# Antibody variants against a manganese transport regulator

The target is a manganese transport regulator from Aerococcaceae. Its site is a mostly helical surface, joined by a short loop and the end of the chain shown.

Target sequence: MKKSQSQEDYLKFIHEAGHGQYVSNKEIATGLNVAPPSVSEMITKLAQEGLVAYKPYSGAMLTPQGQKLAIELVRKHEIWEYFLEHKLGYTKTEVHELAELLEHATSTDLANRLAAYIQYPEG

Starting antibody Fv: VH: QVQLVQSGAEVKKPGASVKVSCKAFGYGFTSASYHWVRQAPGQGLEWVGWILGRRGFTNYAQKFQGRVTMTRDTSISTAYMELSRLRSDDTAVYYCARRSPRRPSKEIWGQGTMVTVSS VL: DIQMTQSPSSVSASVGDRVTIACRASESISNQLNWYQQRPGKAPQLLIYAASNLGSGVPSRFSGSGSGTDFTLTINSLQPEDFATYYCQQDSPNSSTFGGGTKLEIK

Predicted complex (target, then binder):
């Protein structure tokens, strides 16, 4: 199942902000800096794909499948930040923006090979 | 092996503001949330709020709405909590804690910052 | 705003004892309950997250149980280093509340 960069940003935000609970549509709109109608449309799509559960007045919560995807996105981001900063010498200011882009283009297989190659400290 | 080091103790007068820093050593600053918890002398723990490292999104306890501001500077891996219009009952140790969504079992706490509010 | 009632407020016990600490939420919080240990003069440390999962490096003599409104922290075979204050925490993105604490003292 291919996920757009926008879909992945929603999953990651809901994971990071939700603490395993519902995140309101207002919080999602604010946190991602997107219009409320766009949030409603995306949550509907993610729910149809089995990645979130929606509850009126409470918002969206990740399903186990959605949470697994969100956790993997965070992992990809961390591996890229580490590589960019500690192996390529990018500054902390530069690495966040680059890693945000790279994570969406990175398969789990690529992330695993990169982590092994750079001896990423999983601790 | 992430470590959190907080700024030093502060003595403030009522009505002033204080800004406490929490510097993260290691990696993954933007992948975590930073929670602030305070503890008045001889008292229990009280949640103040949290800030998301990636986007700077914040949630504050209702008690502190309008008086607390949390920010972060990703270039130096540092989270901040500023509390304004200080009162004597704001005297407390202020802790920051790093929570990783990928590693919920691993939560790192700073050493605490004593803020004393007295005239 | 969810109130967390923790009991007892203090307990005296001997090394080797089994100690149980209770935490009650004023409304259902599902499994979103954490437990913390705080030794004198130290920052809190995570013991249990999501009601029953051990934090990193936490000895297996600690366990958590419960869901909804009633939660329990159990320490099996109390050790000298376990004499500390214990807090439960209701964990919500926009609201969080700690219990009042339970001080565990050596008898």
């Amino acid at each position: 199942m291919k996920k757009s960069q926008s879909q992945e940003d929603y999953l990651k935000f809901i994971h990071e902000a939700g603490h395993g609970q519902y995140v309101s549509n207002k919080e999602i709109a604010t946190g991602l800096n997107v219009a409320p109608p766009s949030v409603s449309e995306m949550i509907t799509k993610l729910a149809q794909e089995g990645l979130v559960a929606y509850k009126p007045y409470s918002g969206a919560m990740l399903t186990p499948q959605g949470q697994k995807l969100a956790i993997e996105l965070v992992r990809k981001h961390e591996i890229w930040e580490y590589f960019l900063e500690h192996k390529l010498g990018y500054t902390k200011t530069e690495v966040h923006e680059l890693a945000e882009l790279l994570e969406h283009a990175t398969s789990t297989d690529l992330a695993n090979r990169l982590a092994a190659y750079i001896q990423y400290p999983e601790g | 092996q992430v470590q959190l080091v907080q700024s030093g103790a502060e003595v403030k007068k009522p009505g002033a503001s204080v800004k406490v820093s929490c510097k993260a050593f290691g990696y993954g600053f933007t992948s975590a949330s930073y929670h602030w918890v305070r503890q008045a002398p001889g008292q229990g723990l009280e949640w103040v709020g949290w800030i998301l490292g990636r986007r700077g999104f914040t949630n504050y306890a209702q008690k502190f709405q309008g008086r607390v501001t949390m920010t972060r500077d990703t270039s130096i891996s540092t989270a901040y909590m500023e509390l304004s219009r200080l009162r004597s009952d704001d005297t407390a140790v202020y802790y920051c804690a790093r929570r990783s969504p990928r590693r919920p079992s691993k939560e790192i706490w700073g050493q605490g910052t004593m803020v004393t509010v007295s005239s | 705003d969810i109130q967390m009632t923790q009991s007892p407020s203090s307990v005296s016990a001997s090394v080797g004892d089994r100690v149980t600490i209770a935490c009650r939420a004023s409304e259902s919080i599902s499994n979103q309950l954490n437990w913390y240990q705080q030794r004198p003069g130290k920052a809190p440390q995570l013991l249990i997250y999501a009601a029953s999962n051990l934090g990193s490096g936490v000895p297996s003599r600690f366990s958590g149980s419960g869901s909804g409104t009633d939660f329990t922290l159990t320490i099996n075979s109390l050790q000298p280093e376990d004499f500390a204050t214990y807090y439960c925490q209701q964990d919500s993105p926009n609201s969080s509340t700690f219990g009042g604490g339970t001080k565990l003292e050596i008898k």

All structures and binding effects described here come from computation, and none is measured. Antibody residues are marked heavy or light and numbered sequentially along each chain.

## Heavy L52I

This CDR-H2 swap scores below the starting design, which stays the current lead. Heavy Leu52 rests against target Phe13 and Glu16, whereas the isoleucine mutant cannot be placed reliably. Both side chains are hydrophobic and equal in size, so shape probably matters here.

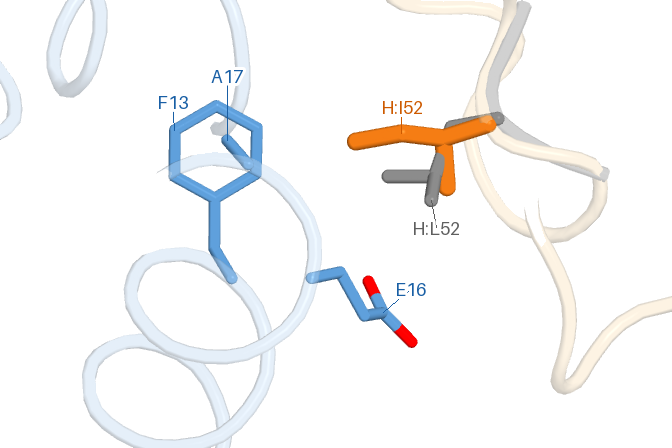
Heavy L52I, with the old side chain gray, the new one orange and target Phe13, Glu16 and Ala17 blue. In every panel, a dashed line is a polar contact in that particular model; the description keeps to bonds found in a majority of the models.

## Heavy R55L

Leucine at this CDR-H2 position scores level with the current lead and is not kept. The arginine lies against target Leu32, while leucine meets target Phe13, apparently trading one hydrophobic contact for another.

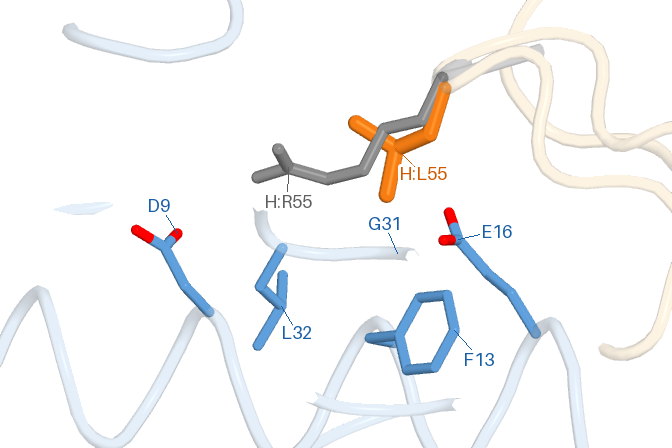
Heavy R55L beside target Asp9, Phe13 and Leu32.

## Light P93T

The mutant, altered in CDR-L3, scores below the current lead. Light Pro93 sits against target Gly18 and Gln21, but with threonine the modelled arrangement is uncertain. Proline's rigid ring may hold the loop in a shape that suits this surface.

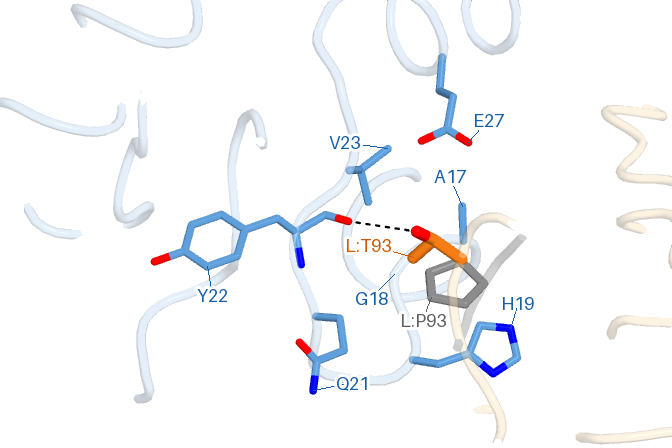
Light P93T near target Gly18, His19 and Gln21.

## Heavy R103L

This CDR-H3 swap ties with the current lead and is set aside. Heavy Arg103 forms a salt bridge with target Glu122, hydrogen-bonds to its backbone and contacts target Gly123. Leucine only grazes that glycine, and heavy Trp50 loses contact with target His19. The bonds to the target's tail thus seem dispensable.

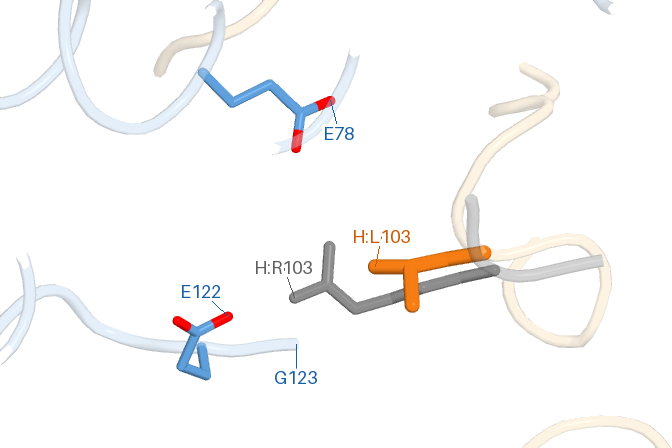
Heavy R103L with target Glu78, Glu122 and Gly123.

## Light S92A

Alanine here in CDR-L3 scores about the same as the current lead, so serine stays. Either residue merely brushes target His19 and Gln21, suggesting that the hydroxyl adds little.

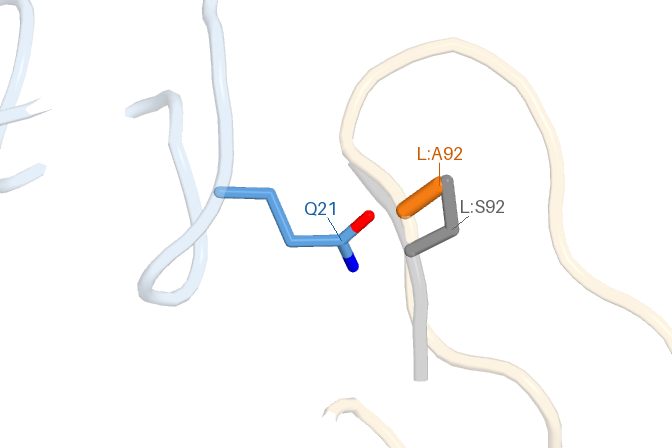
Light S92A next to target Gln21.

## Light Q32H

This CDR-L1 mutant scores above the current lead and replaces it. Glutamine and histidine both lean on target Gln21. A flat, less flexible ring might fit better, but the contacts do not explain the gain.

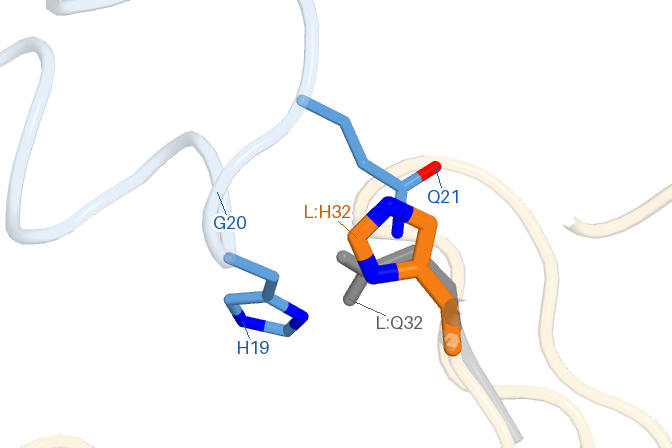
Light Q32H beside target His19, Gly20 and Gln21.

## Heavy F57I

With isoleucine at this CDR-H2 position, the design scores far below the current lead. Heavy Phe57 covers target Phe13, Thr30 and Gly31, and without it no dependable binding geometry emerges. A broad aromatic ring can lie close to a helix at a glycine, which a smaller, branched side chain probably cannot match.

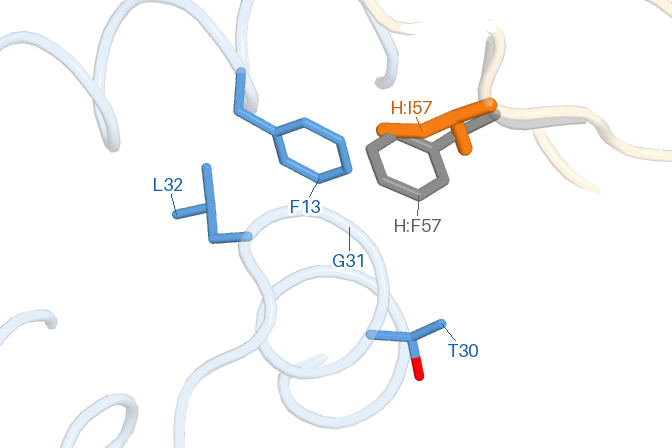
Heavy F57I among target Phe13, Thr30, Gly31 and Leu32.

## Heavy R102L

The CDR-H3 mutant scores on a par with the current lead and is not carried forward. Heavy Arg102 lies along target Ile71, Val74 and Arg75 and makes salt bridges to target Glu78 and Glu122. Leucine retains that packing and touches target Glu78, shedding both the bridges and the like-charge encounter with target Arg75. Hydrogen bonds from heavy Thr30 to target His96 and from the heavy Pro101 backbone to target His15 also disappear. The tie suggests that packing matters more here than charge.

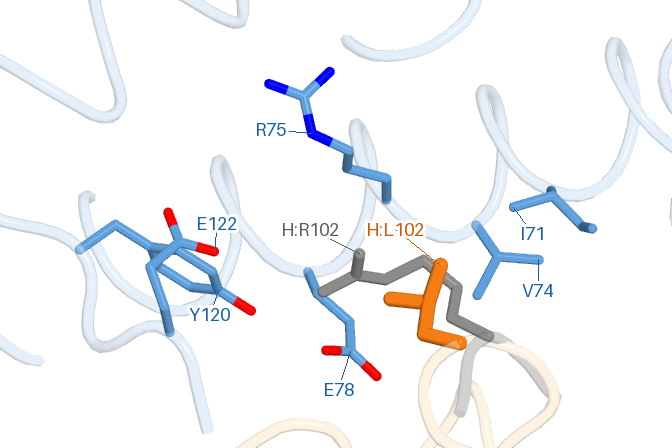
Heavy R102L with target Ile71, Val74, Arg75, Glu78 and Glu122.

## Heavy Y27M

Methionine at this CDR-H1 position scores below the current lead. Heavy Tyr27 nestles against target Tyr82, Tyr120 and Pro121 and hydrogen-bonds to that proline's backbone. Methionine holds no lasting contact, likely because it lacks the ring and hydroxyl. Elsewhere, heavy Leu52 gains contact with target Ala17, while heavy Thr30 loses its hydrogen bond to target His96.

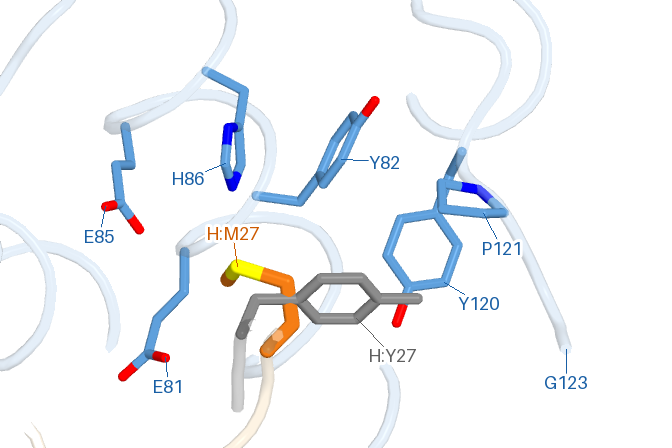
Heavy Y27M near target Tyr82, Tyr120 and Pro121.

## Heavy R54S

This CDR-H2 swap scores far above the current lead and is carried forward with light Q32H. Heavy Arg54 forms salt bridges with target Glu16 and Glu100 and contacts target His77, but also presses against the positively charged target Lys12. Serine instead hydrogen-bonds to target Glu16 and, through its backbone, to target His96. Relief from repulsion or crowding, together with these bonds, plausibly outweighs the lost bridges.

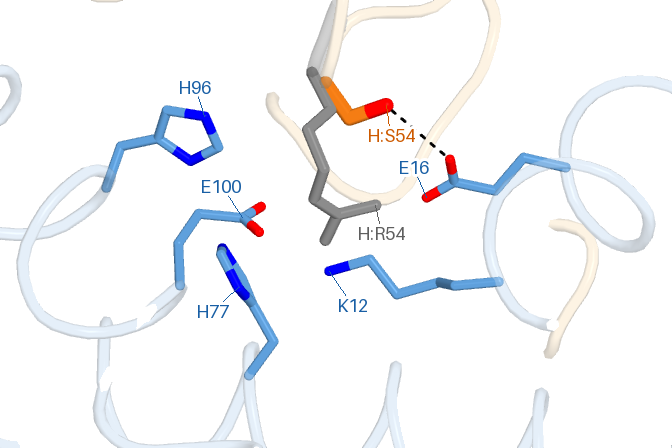
Heavy R54S among target Lys12, Glu16, His77, His96 and Glu100.

## Heavy L52D

The aspartate mutant in CDR-H2 scores far below the current lead. Leucine's fit against target Phe13 and Glu16 gives way to a complex that cannot be modelled with confidence. Aspartate offers less hydrophobic surface and would put a negative charge near that glutamate, which may be why it costs more than isoleucine does.

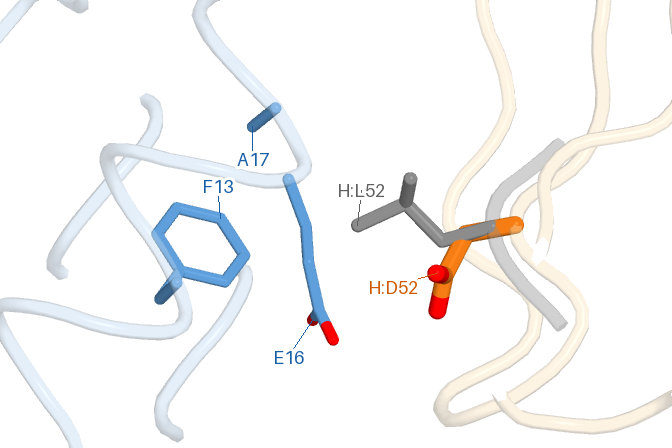
Heavy L52D beside target Phe13, Glu16 and Ala17.

## Heavy Y27S

Shrinking this CDR-H1 residue to serine gives a mutant that scores far below the current lead. The tyrosine contacts target Tyr82 and Pro121, while serine finds no stable partner. As with methionine, the missing ring is the likely cause, and serine leaves even more space unfilled.

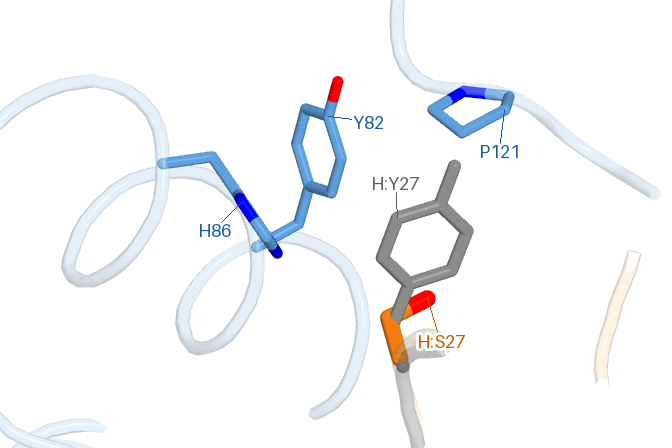
Heavy Y27S with target Tyr82, His86 and Pro121.

## Heavy K106A

This CDR-H3 swap scores above the current lead and is kept. The lysine only skims target Gly123, and alanine has no persistent contact, so the contacts leave the gain unexplained. Removing a positive charge from an arginine-rich loop might help indirectly.

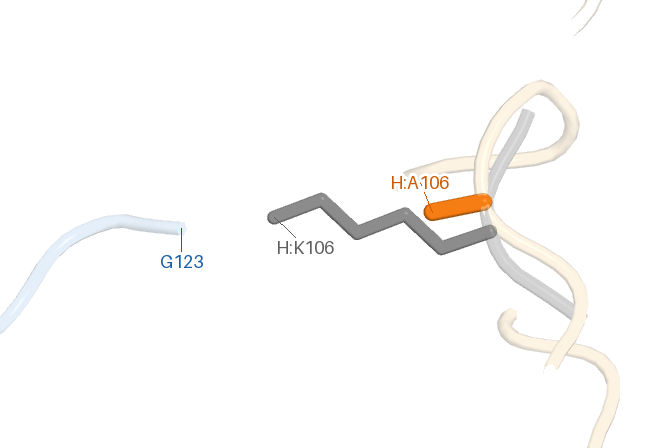
Heavy K106A near target Gly123.

## Heavy R102S

Serine at this CDR-H3 position scores below the current lead, so arginine stays. Serine still touches target Ile71 and adds a hydrogen bond to target His15, but gives up packing against target Val74 and Arg75 and both salt bridges. Light Asn94 also loses its hydrogen bond to target Glu27. Since leucine is tolerated without the bridges, lost bulk is the likelier cause.

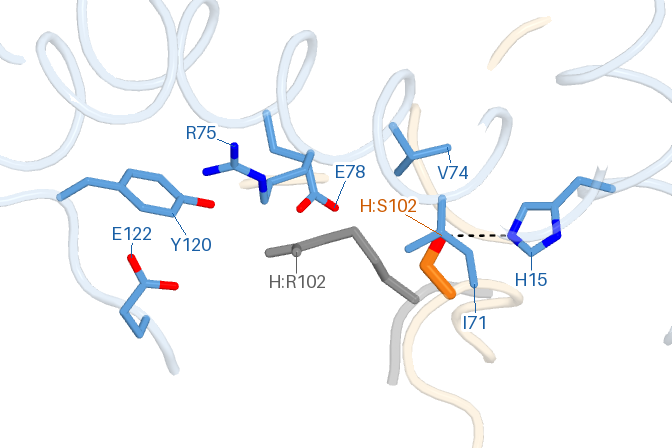
Heavy R102S with target His15, Ile71, Val74 and Arg75.

## Light Q32H, heavy R54S and heavy K106A together

The best design in the series carries these three swaps. It scores far above the start, and its interface is predicted with confidence.

Final sequence: VH: QVQLVQSGAEVKKPGASVKVSCKAFGYGFTSASYHWVRQAPGQGLEWVGWILGSRGFTNYAQKFQGRVTMTRDTSISTAYMELSRLRSDDTAVYYCARRSPRRPSAEIWGQGTMVTVSS VL: DIQMTQSPSSVSASVGDRVTIACRASESISNHLNWYQQRPGKAPQLLIYAASNLGSGVPSRFSGSGSGTDFTLTINSLQPEDFATYYCQQDSPNSSTFGGGTKLEIK

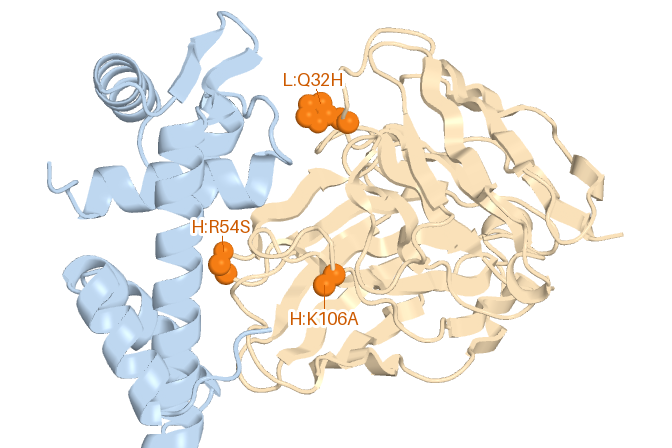
The final complex, with the target pale blue, the antibody pale orange and side chains that differ from the start as orange spheres.

## What the target wants from a binder

The predictions favor well-fitted aromatic and hydrophobic side chains: heavy Tyr27 against target Tyr82 and Pro121, heavy Leu52 and Phe57 around target Phe13, and light Pro93 by target Gly18 and Gln21. Heavy position 102 appears to need enough bulk to span target Ile71, Val74 and Arg75, which arginine or leucine supplies.

They also favor a small hydrogen-bonding residue at heavy 54, histidine at light 32 and alanine at heavy 106. Heavy 55, heavy 103 and light 92 tolerate the swaps tried. Heavy Thr30 and light Asp91 add modelled hydrogen bonds whose importance is untested.

For predicted binding, the things to avoid are removing the rings at heavy 27, heavy 57 or light 93, placing isoleucine or aspartate at heavy 52, shrinking heavy 102 to serine, and setting a long, positive side chain beside target Lys12.